# Mutating a minibinder against a HEPN domain-containing protein

The target was a HEPN domain-containing protein from Alphaproteobacteria, possibly a single domain of the full protein. Its binding site was a largely helical surface with a hydrophobic patch, bordered by loops carrying charged and aromatic side chains.

Target sequence: MIIIPESFKAYQYQTGIDRIRDAYRASADTINKAVSEATLVSIQHLESDVDDREYDEDGILLYSTAHSLAQAEMDAILAVTVVREAFITSAFHYWERSARAWTGLHGRRDHFGILSIESAKKYPLSPQLENLNLLNNLLKHNSHRVDRTLLKSRPDYFGTLFPTTNVNNPPEPRLRLSHEHVEEAFDIVKASGPTH

Starting binder, 89 residues: MSLRDFLLKLLEDPEIPKDAEKVKKAIRDEYPNLLAINVKVKPDKVRLHMVFHDDPEPPENPDTADKIIVVVEFDFDGRMDLLIAALNQ

Structure prediction before any mutation:
């Protein structure tokens, strides 16, 4: 039997998380550059003399290059959101897989509650880890649902529309995850295992 | 007032939409969350491309802020074509 020192277990865990964080930062940087390029194309069209707007019989706009380019811009911006969500999920799953190895809890019924209690007997647990678990669950499921516990504990994860429309009954809060929330997720996971 | 209503009122003015700098100033003064604006005035219309923080407040870091794209074509005869491209839509 090989005995692994605690300092090496901490190095392994911390380095594994840092590799995922590095991949997030590289991905986010690449996607932000793609957003800038899409914006440039929209501005080039704005400066041009092209006007290809097409309307239906009722006067409703069917097509324009300006609208198509703005949608492409937003598609690029959406990729930033997808990257943020994917890497929050990846950070939490890294903790979960590691915690299952530390505790030996591999069963279908070994959900977060039991896993976190048993993991806490060995290693520190960030007080925010339960909130990260709730966030991860929300990201995995239909986005039409709002977790009321998470909304109460982390209202900063949620936002409302910038008021671009006149609404008397605003829609339910929706997840609006920032770059800082992704960085925090990595910090939470790093604090929730062997640290030295 | 909605962003659509504000823009329509602004651009229906007989003089403002013919001066790109007046358009930019009016929008920036009304919306502290405006991150970028481009305006092109043509003989028969004005075009806008705007980037807003997806929050009424300005962001701490504009480079990583969540964004809304707003594109306007306003013909001086009064027709406005507006697209708001946002993640929450």
């Amino acid at each position: 039997m090989i005995i692994i020192p605690e300092s090496f277990k901490a190095y392994q865990y911390q380095t594994g998380i840092d590799r995922i964080r590095d991949a997030y930062r590289a991905s986010a940087d690449t996607i932000n550059k793609a957003v800038s390029e899409a914006t440039l194309v929209s501005i080039q069209h704005l400066e041009s003399d092209v006007d290809d707007r097409e309307y239906d019989e009722d006067g409703i706009l069917l097509y324009s290059t300006a609208h198509s380019l703005a949608q492409a811009e937003m598609d690029a911006i959406l990729a930033v959101t997808v990257v943020r969500e994917a890497f929050i999920t990846s950070a939490f799953h890294y903790w979960e897989r590691s915690a299952r190895a530390w505790t030996g809890l591999h069963g279908r019924r070994d959900h977060f509650g039991i896993l976190s209690i048993e993991s806490a007997k060995k290693y520190p647990l960030s007080p925010q880890l339960e909130n990260l678990n709730l966030l991860n669950n929300l990201l995995k499921h239909n986005s039409h649902r709002v977790d009321r516990t998470l909304l109460k504990s982390r209202p900063d994860y949620f936002g409302t529309l910038f008021p671009t429309t006149n609404v008397n009954n605003p829609p339910e809060p929706r997840l609006r995850l920032s770059h800082e929330h992704v960085e925090e997720a990595f910090d939470i996971v790093k604090a929730s295992g062997p640290t030295h | 007032m909605s962003l659509r209503d504000f823009l329509l009122k602004l651009l229906e003015d007989p003089e403002i939409p013919k001066d790109a700098e007046k358009v930019k100033k009016a929008i920036r003064d009304e919306y502290p969350n405006l991150l970028a604006i481009n305006v092109k005035v043509k003989p028969d219309k004005v075009r806008l491309h705007m980037v807003f923080h997806d929050d009424p407040e300005p962001p701490e870091n504009p480079d990583t802020a969540d964004k809304i794209i707003v594109v306007v074509e306003f013909d001086f005869d009064g027709r406005m074509d507006l697209l708001i491209a946002a993640l929450n839509q």

At the start, the binder laid four strands against the site, covering target A70, M74 and I77 with nonpolar side chains and meeting the target's S48 to Y55 stretch with charged ones. All structures and binding effects described here were computed, not measured. Each candidate was made from the incumbent, meaning the best design so far, and compared with it.

## Candidate 1: D54T

Versus the starting design, the D54T variant was predicted to be a far weaker binder. Binder D54 sat in a loop, where its backbone hydrogen-bonded to target R176. With threonine there, no reliable complex emerged. Losing a negative charge near the arginine may have mattered, as may putting a beta-branched residue in the loop.

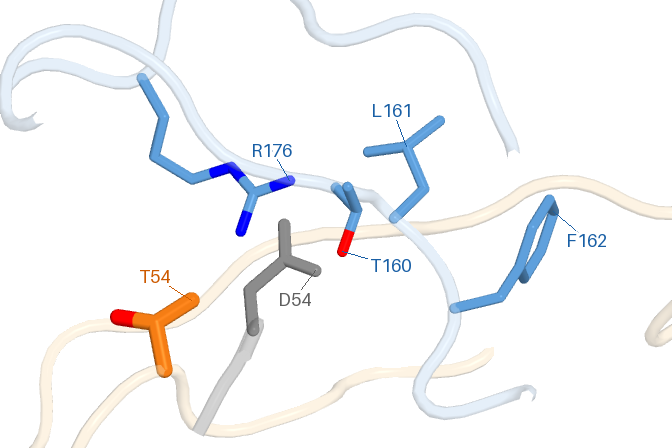
D54T is shown with the old side chain in gray, the new one in orange, and target T160, L161, F162 and R176 in blue. Dashes in these pictures mark polar contacts in a single prediction; the text counts only contacts that most of the models share.

## Candidate 2: H49M and L87T

In this model, H49M with L87T appeared to leave the binder much worse at binding. Binder H49, on strand 2, had hydrogen-bonded to target E73, while loop residue L87 had rested against target M74, I77 and L78. The variant could not be placed with confidence, and either the polar or the hydrophobic change could have been responsible.

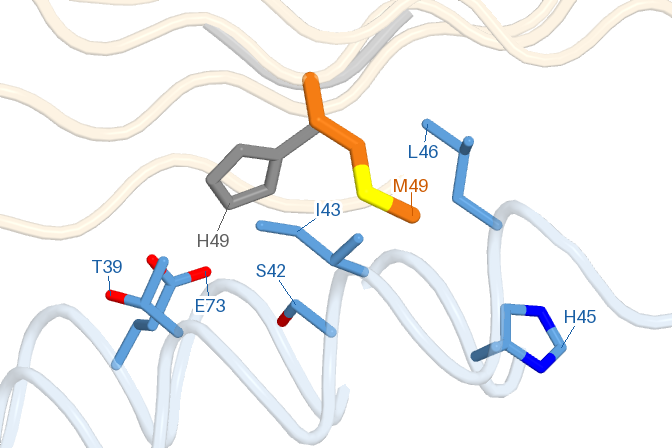
H49M is overlaid on the earlier pose, near target S42, I43, L46 and E73.

## Candidate 3: I69V and L83F

With I69V and L83F in place, the binder roughly matched the incumbent in predicted binding. On strand 3, the shorter valine kept target A70 and E73 but no longer reached M74 or I77. On strand 4, phenylalanine kept target H67 and added A70 and Q71. Gains and losses in packing may have cancelled out, and neither mutation was carried forward.

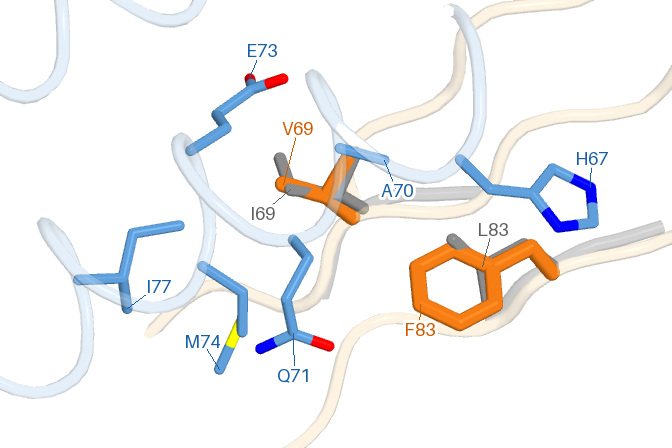
I69V and L83F are shown with target H67, A70, Q71, E73, M74 and I77.

## Candidate 4: H49M and E73D

In terms of computed binding, H49M with E73D was a large step backward. Binder H49 had bonded to target E73, and the binder's own E73, on strand 3, had formed a salt bridge with target R53. Methionine cannot replace histidine as a hydrogen-bond donor, and aspartate has less reach than glutamate. Without a dependable structure, both remained possible causes.

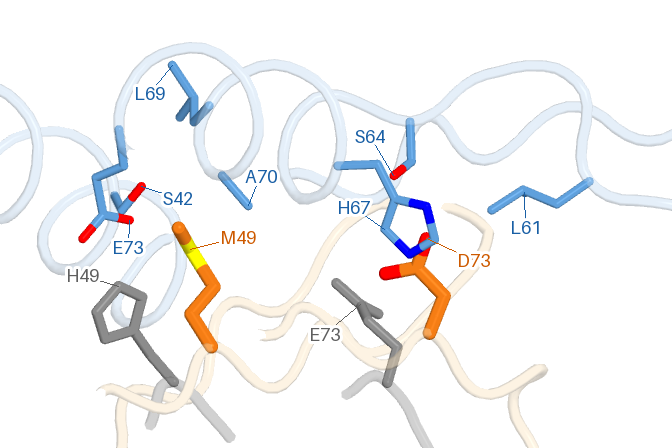
H49M and E73D are overlaid on the earlier pose, near target S42, L61, H67, A70 and E73.

## Candidate 5: I68K

Predicted binding after I68K was far worse than the incumbent's. Binder I68, on strand 3, had lain against target F162, and the lysine variant had no convincing bound position. A charged amine was probably a poor substitute for a compact hydrophobic group beside that ring.

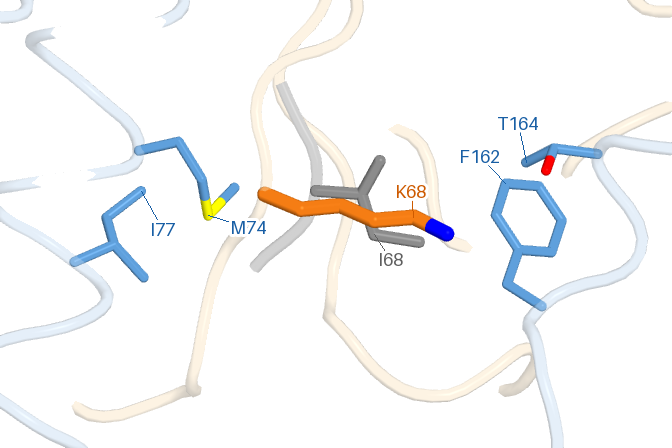
I68K is overlaid on the earlier pose, beside target M74, I77, F162 and T164.

## Candidate 6: K42S

Against the incumbent, the K42S variant was expected to be much the weaker binder. From strand 1, binder K42 had made a salt bridge with target D49 and a hydrogen bond to the backbone of target S48. The variant's placement was uncertain, but short, neutral serine would be unlikely to do either job.

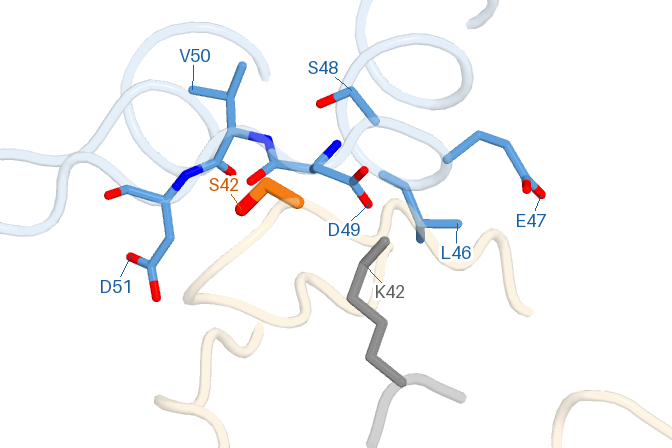
K42S is overlaid on the earlier pose, alongside target L46 through D51.

## Candidate 7: A85L

In the model, A85L appeared to make the binder better at binding the target. Alanine at this strand 4 position had touched only target M74, whereas leucine also reached A70 and Q71, plausibly filling spare room against the helix.

Contacts also shifted elsewhere. Binder H53 gained a hydrogen bond to target R176, the backbone of binder D54 switched from target R176 to F162, and binder D66 lost its salt bridge with target R84. The A85L design became the incumbent.

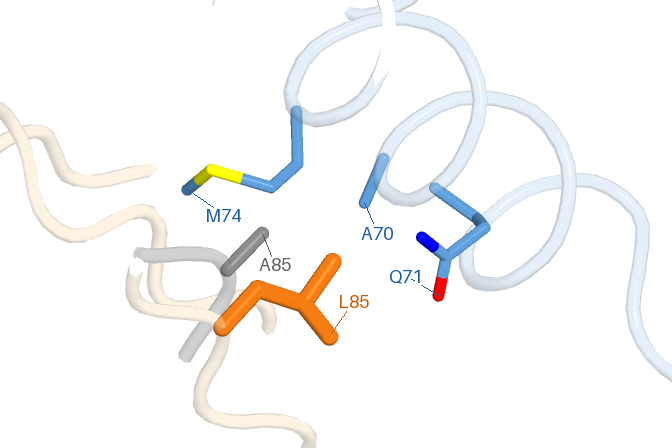
A85L is shown against target A70, Q71 and M74.

## Candidate 8: L85T

With L85T in place, the binder about equalled the new incumbent in modelled binding. Threonine kept target A70 and M74 but gave up Q71, while binder D54 picked up hydrogen bonds to target F162 and R176. Comparing alanine, leucine and threonine suggested that reaching A70 mattered more than reaching Q71. Leucine was retained.

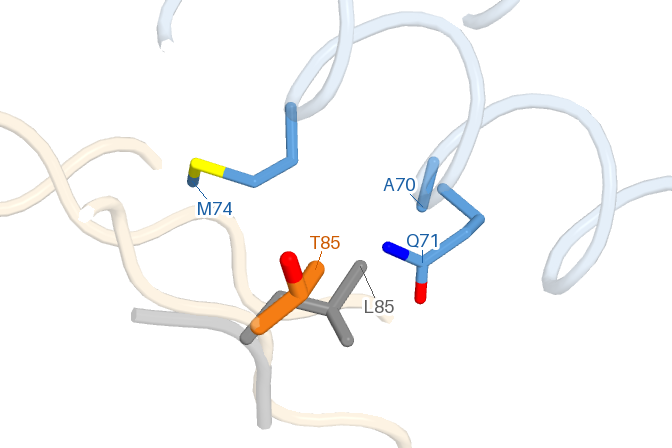
L85T is shown against target A70, Q71 and M74.

## Candidate 9: K67W and R79L

For predicted binding, K67W with R79L was a major setback. Binder K67, on strand 3, had leaned on target I77. Binder R79, on strand 4, had lain against target Y55 and hydrogen-bonded to the backbone of G59. No trustworthy complex resulted, perhaps because tryptophan crowded the interface or because leucine could not make that bond.

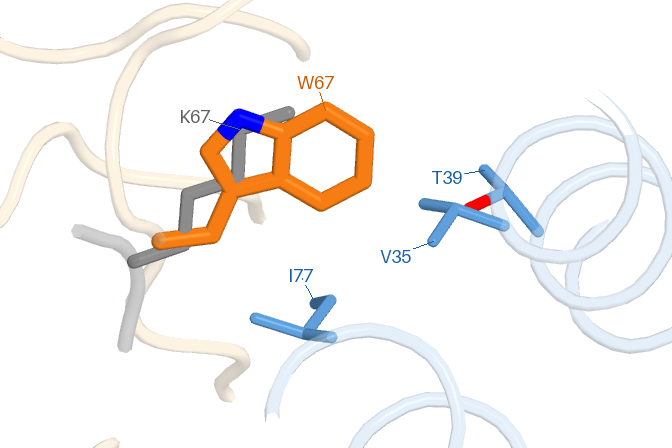
K67W is shown with target V35, T39 and I77.

## Candidate 10: D54I

Computed binding after D54I was worse than the incumbent's. In the incumbent, binder D54 formed salt bridges with target R174 and R176, plus a backbone-to-backbone hydrogen bond with F162. Isoleucine merely rested against R176. Together with D54T, this suggested that an acid suited this basic patch, although the contacts did not explain why threonine's penalty was larger.

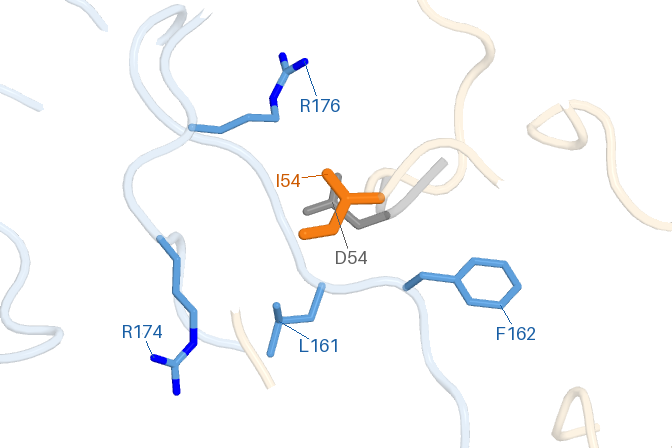
D54I is shown with target L161, F162, R174 and R176.

## Candidate 11: H49N and I69E

Versus the incumbent, the H49N and I69E variant was predicted to bind far more weakly. Binder H49 had bonded to target E73, and binder I69 had nestled among target E73, M74 and I77. The new complex was too uncertain to interpret. Burying glutamate beside another acid was a likely cost, but the shorter asparagine could also have contributed.

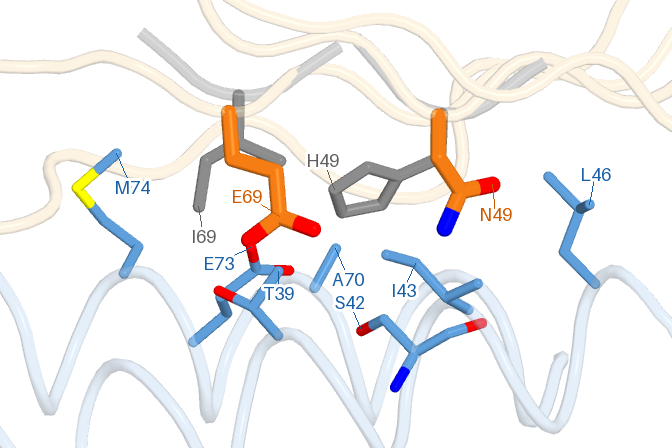
H49N and I69E are overlaid on the earlier pose, near target S42, L46, A70, E73 and M74.

## Candidate 12: E73A and D75Q

As modelled, E73A with D75Q left the binder worse at binding. Both of these strand 3 acids had formed salt bridges with target R53, despite lying close to target D51. Alanine still touched R53 and glutamine hydrogen-bonded to it, but the charge pairing was gone, as were the contacts of binder H53 and D66 with target R176. Attraction to R53 had apparently outweighed any repulsion from D51.

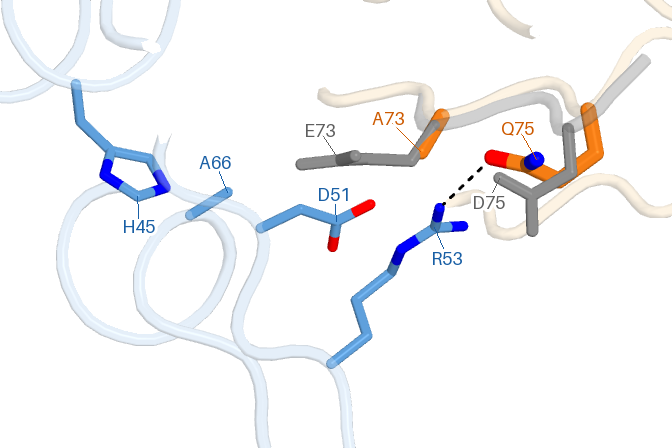
E73A and D75Q are shown with target H45, D51, R53 and A66.

## Candidate 13: R47V and H49F

With R47V and H49F in place, the binder fell far short of the incumbent in the predictions. Binder R47, on strand 2, had hydrogen-bonded to the backbone of target H45, L46, S48 and V50, where a helix gives way to a loop. Arginine suits the carbonyls exposed at such a site. Valine cannot bond to them, nor can phenylalanine bond to target E73 as histidine had. Either loss might explain why no clear binding mode emerged.

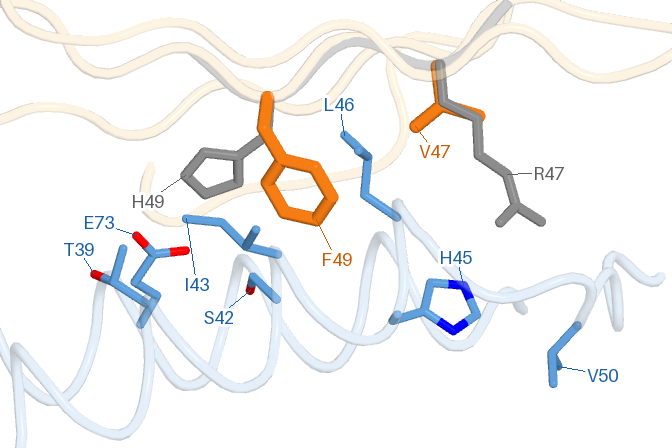
R47V and H49F are overlaid on the earlier pose, near target H45, L46, V50 and E73.

## Candidate 14: R79P

In terms of expected binding, R79P was a big step down. It removed the arginine that had engaged target Y55 and G59, and the variant could not be positioned reliably. Proline also lacks a backbone NH and tends to disrupt strands, so damage to the binder's sheet may have added to the loss.

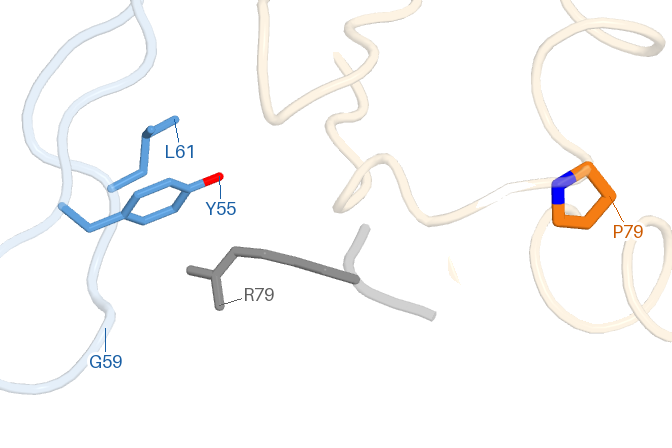
R79P is overlaid on the earlier pose, beside target Y55, G59 and L61.

## Candidate 15: L48V

Modelled binding after L48V was far poorer than the incumbent's. Leucine and valine at this strand 2 position both only grazed target L46. Elsewhere, binder D54 lost its backbone bond to target F162, and binder D66 regained its salt bridge with target R84. These small shifts did not explain so large a drop.

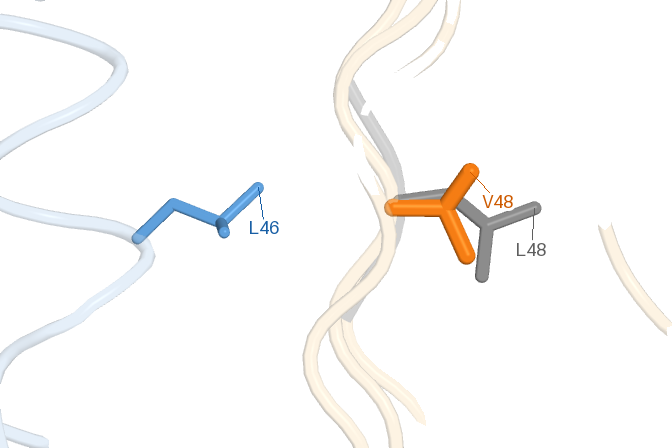
L48V is shown beside target L46.

## Candidate 16: T64I and L87P

Compared with the incumbent, the T64I and L87P variant was predicted to be the stronger binder. Binder T64, in a loop, had only brushed target R84, whereas isoleucine settled against target N32, V35 and V80. Proline at loop position 87 kept target M74 but gave up I77 and L78. Binder N33 and F52 also lost contact with target F162, and binder H53 with target R176.

The new, largely hydrophobic contact may have outweighed those losses, or proline may have stiffened its loop. Neither mutation was tried alone, and both were kept.

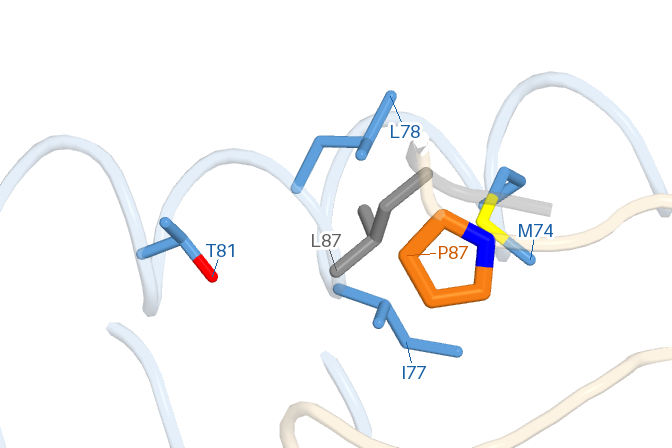
L87P is shown with target M74, I77, L78 and T81.

## The design with T64I, A85L and L87P

Candidate 16 was the best design overall. It carried T64I, A85L and L87P, had a confidently modelled interface, and was predicted to bind far better than the start.

Final binder: MSLRDFLLKLLEDPEIPKDAEKVKKAIRDEYPNLLAINVKVKPDKVRLHMVFHDDPEPPENPDIADKIIVVVEFDFDGRMDLLILAPNQ

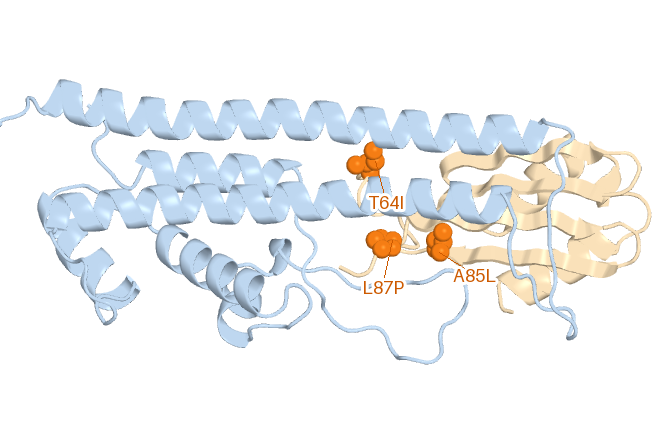
The final complex is shown with the target in pale blue, the binder in pale orange, and the side chains changed by T64I, A85L and L87P as orange spheres.

## What this target wants from a binder

Over the target's helices, the predictions favored uncharged packing: binder I69 against target M74 and I77, and a residue at binder position 85 large enough to reach target A70, with leucine and threonine serving about equally. They also favored binder I64 against target V35 and V80, at least in company with P87.

Around that patch, they favored complementary polar groups. Binder K42 paired with target D49, binder D54 with target R176, and binder E73 and D75 with target R53. Binder R47, H49 and R79 supplied hydrogen bonds that looked worth keeping, though that evidence came only from paired mutations or a proline substitution.

The predictions went against neutralizing those salt bridges, placing charge at binder position 68 and probably 69, and putting proline at position 79. They also favored keeping binder L48, a reminder that a residue with hardly any target contact is not necessarily free to change.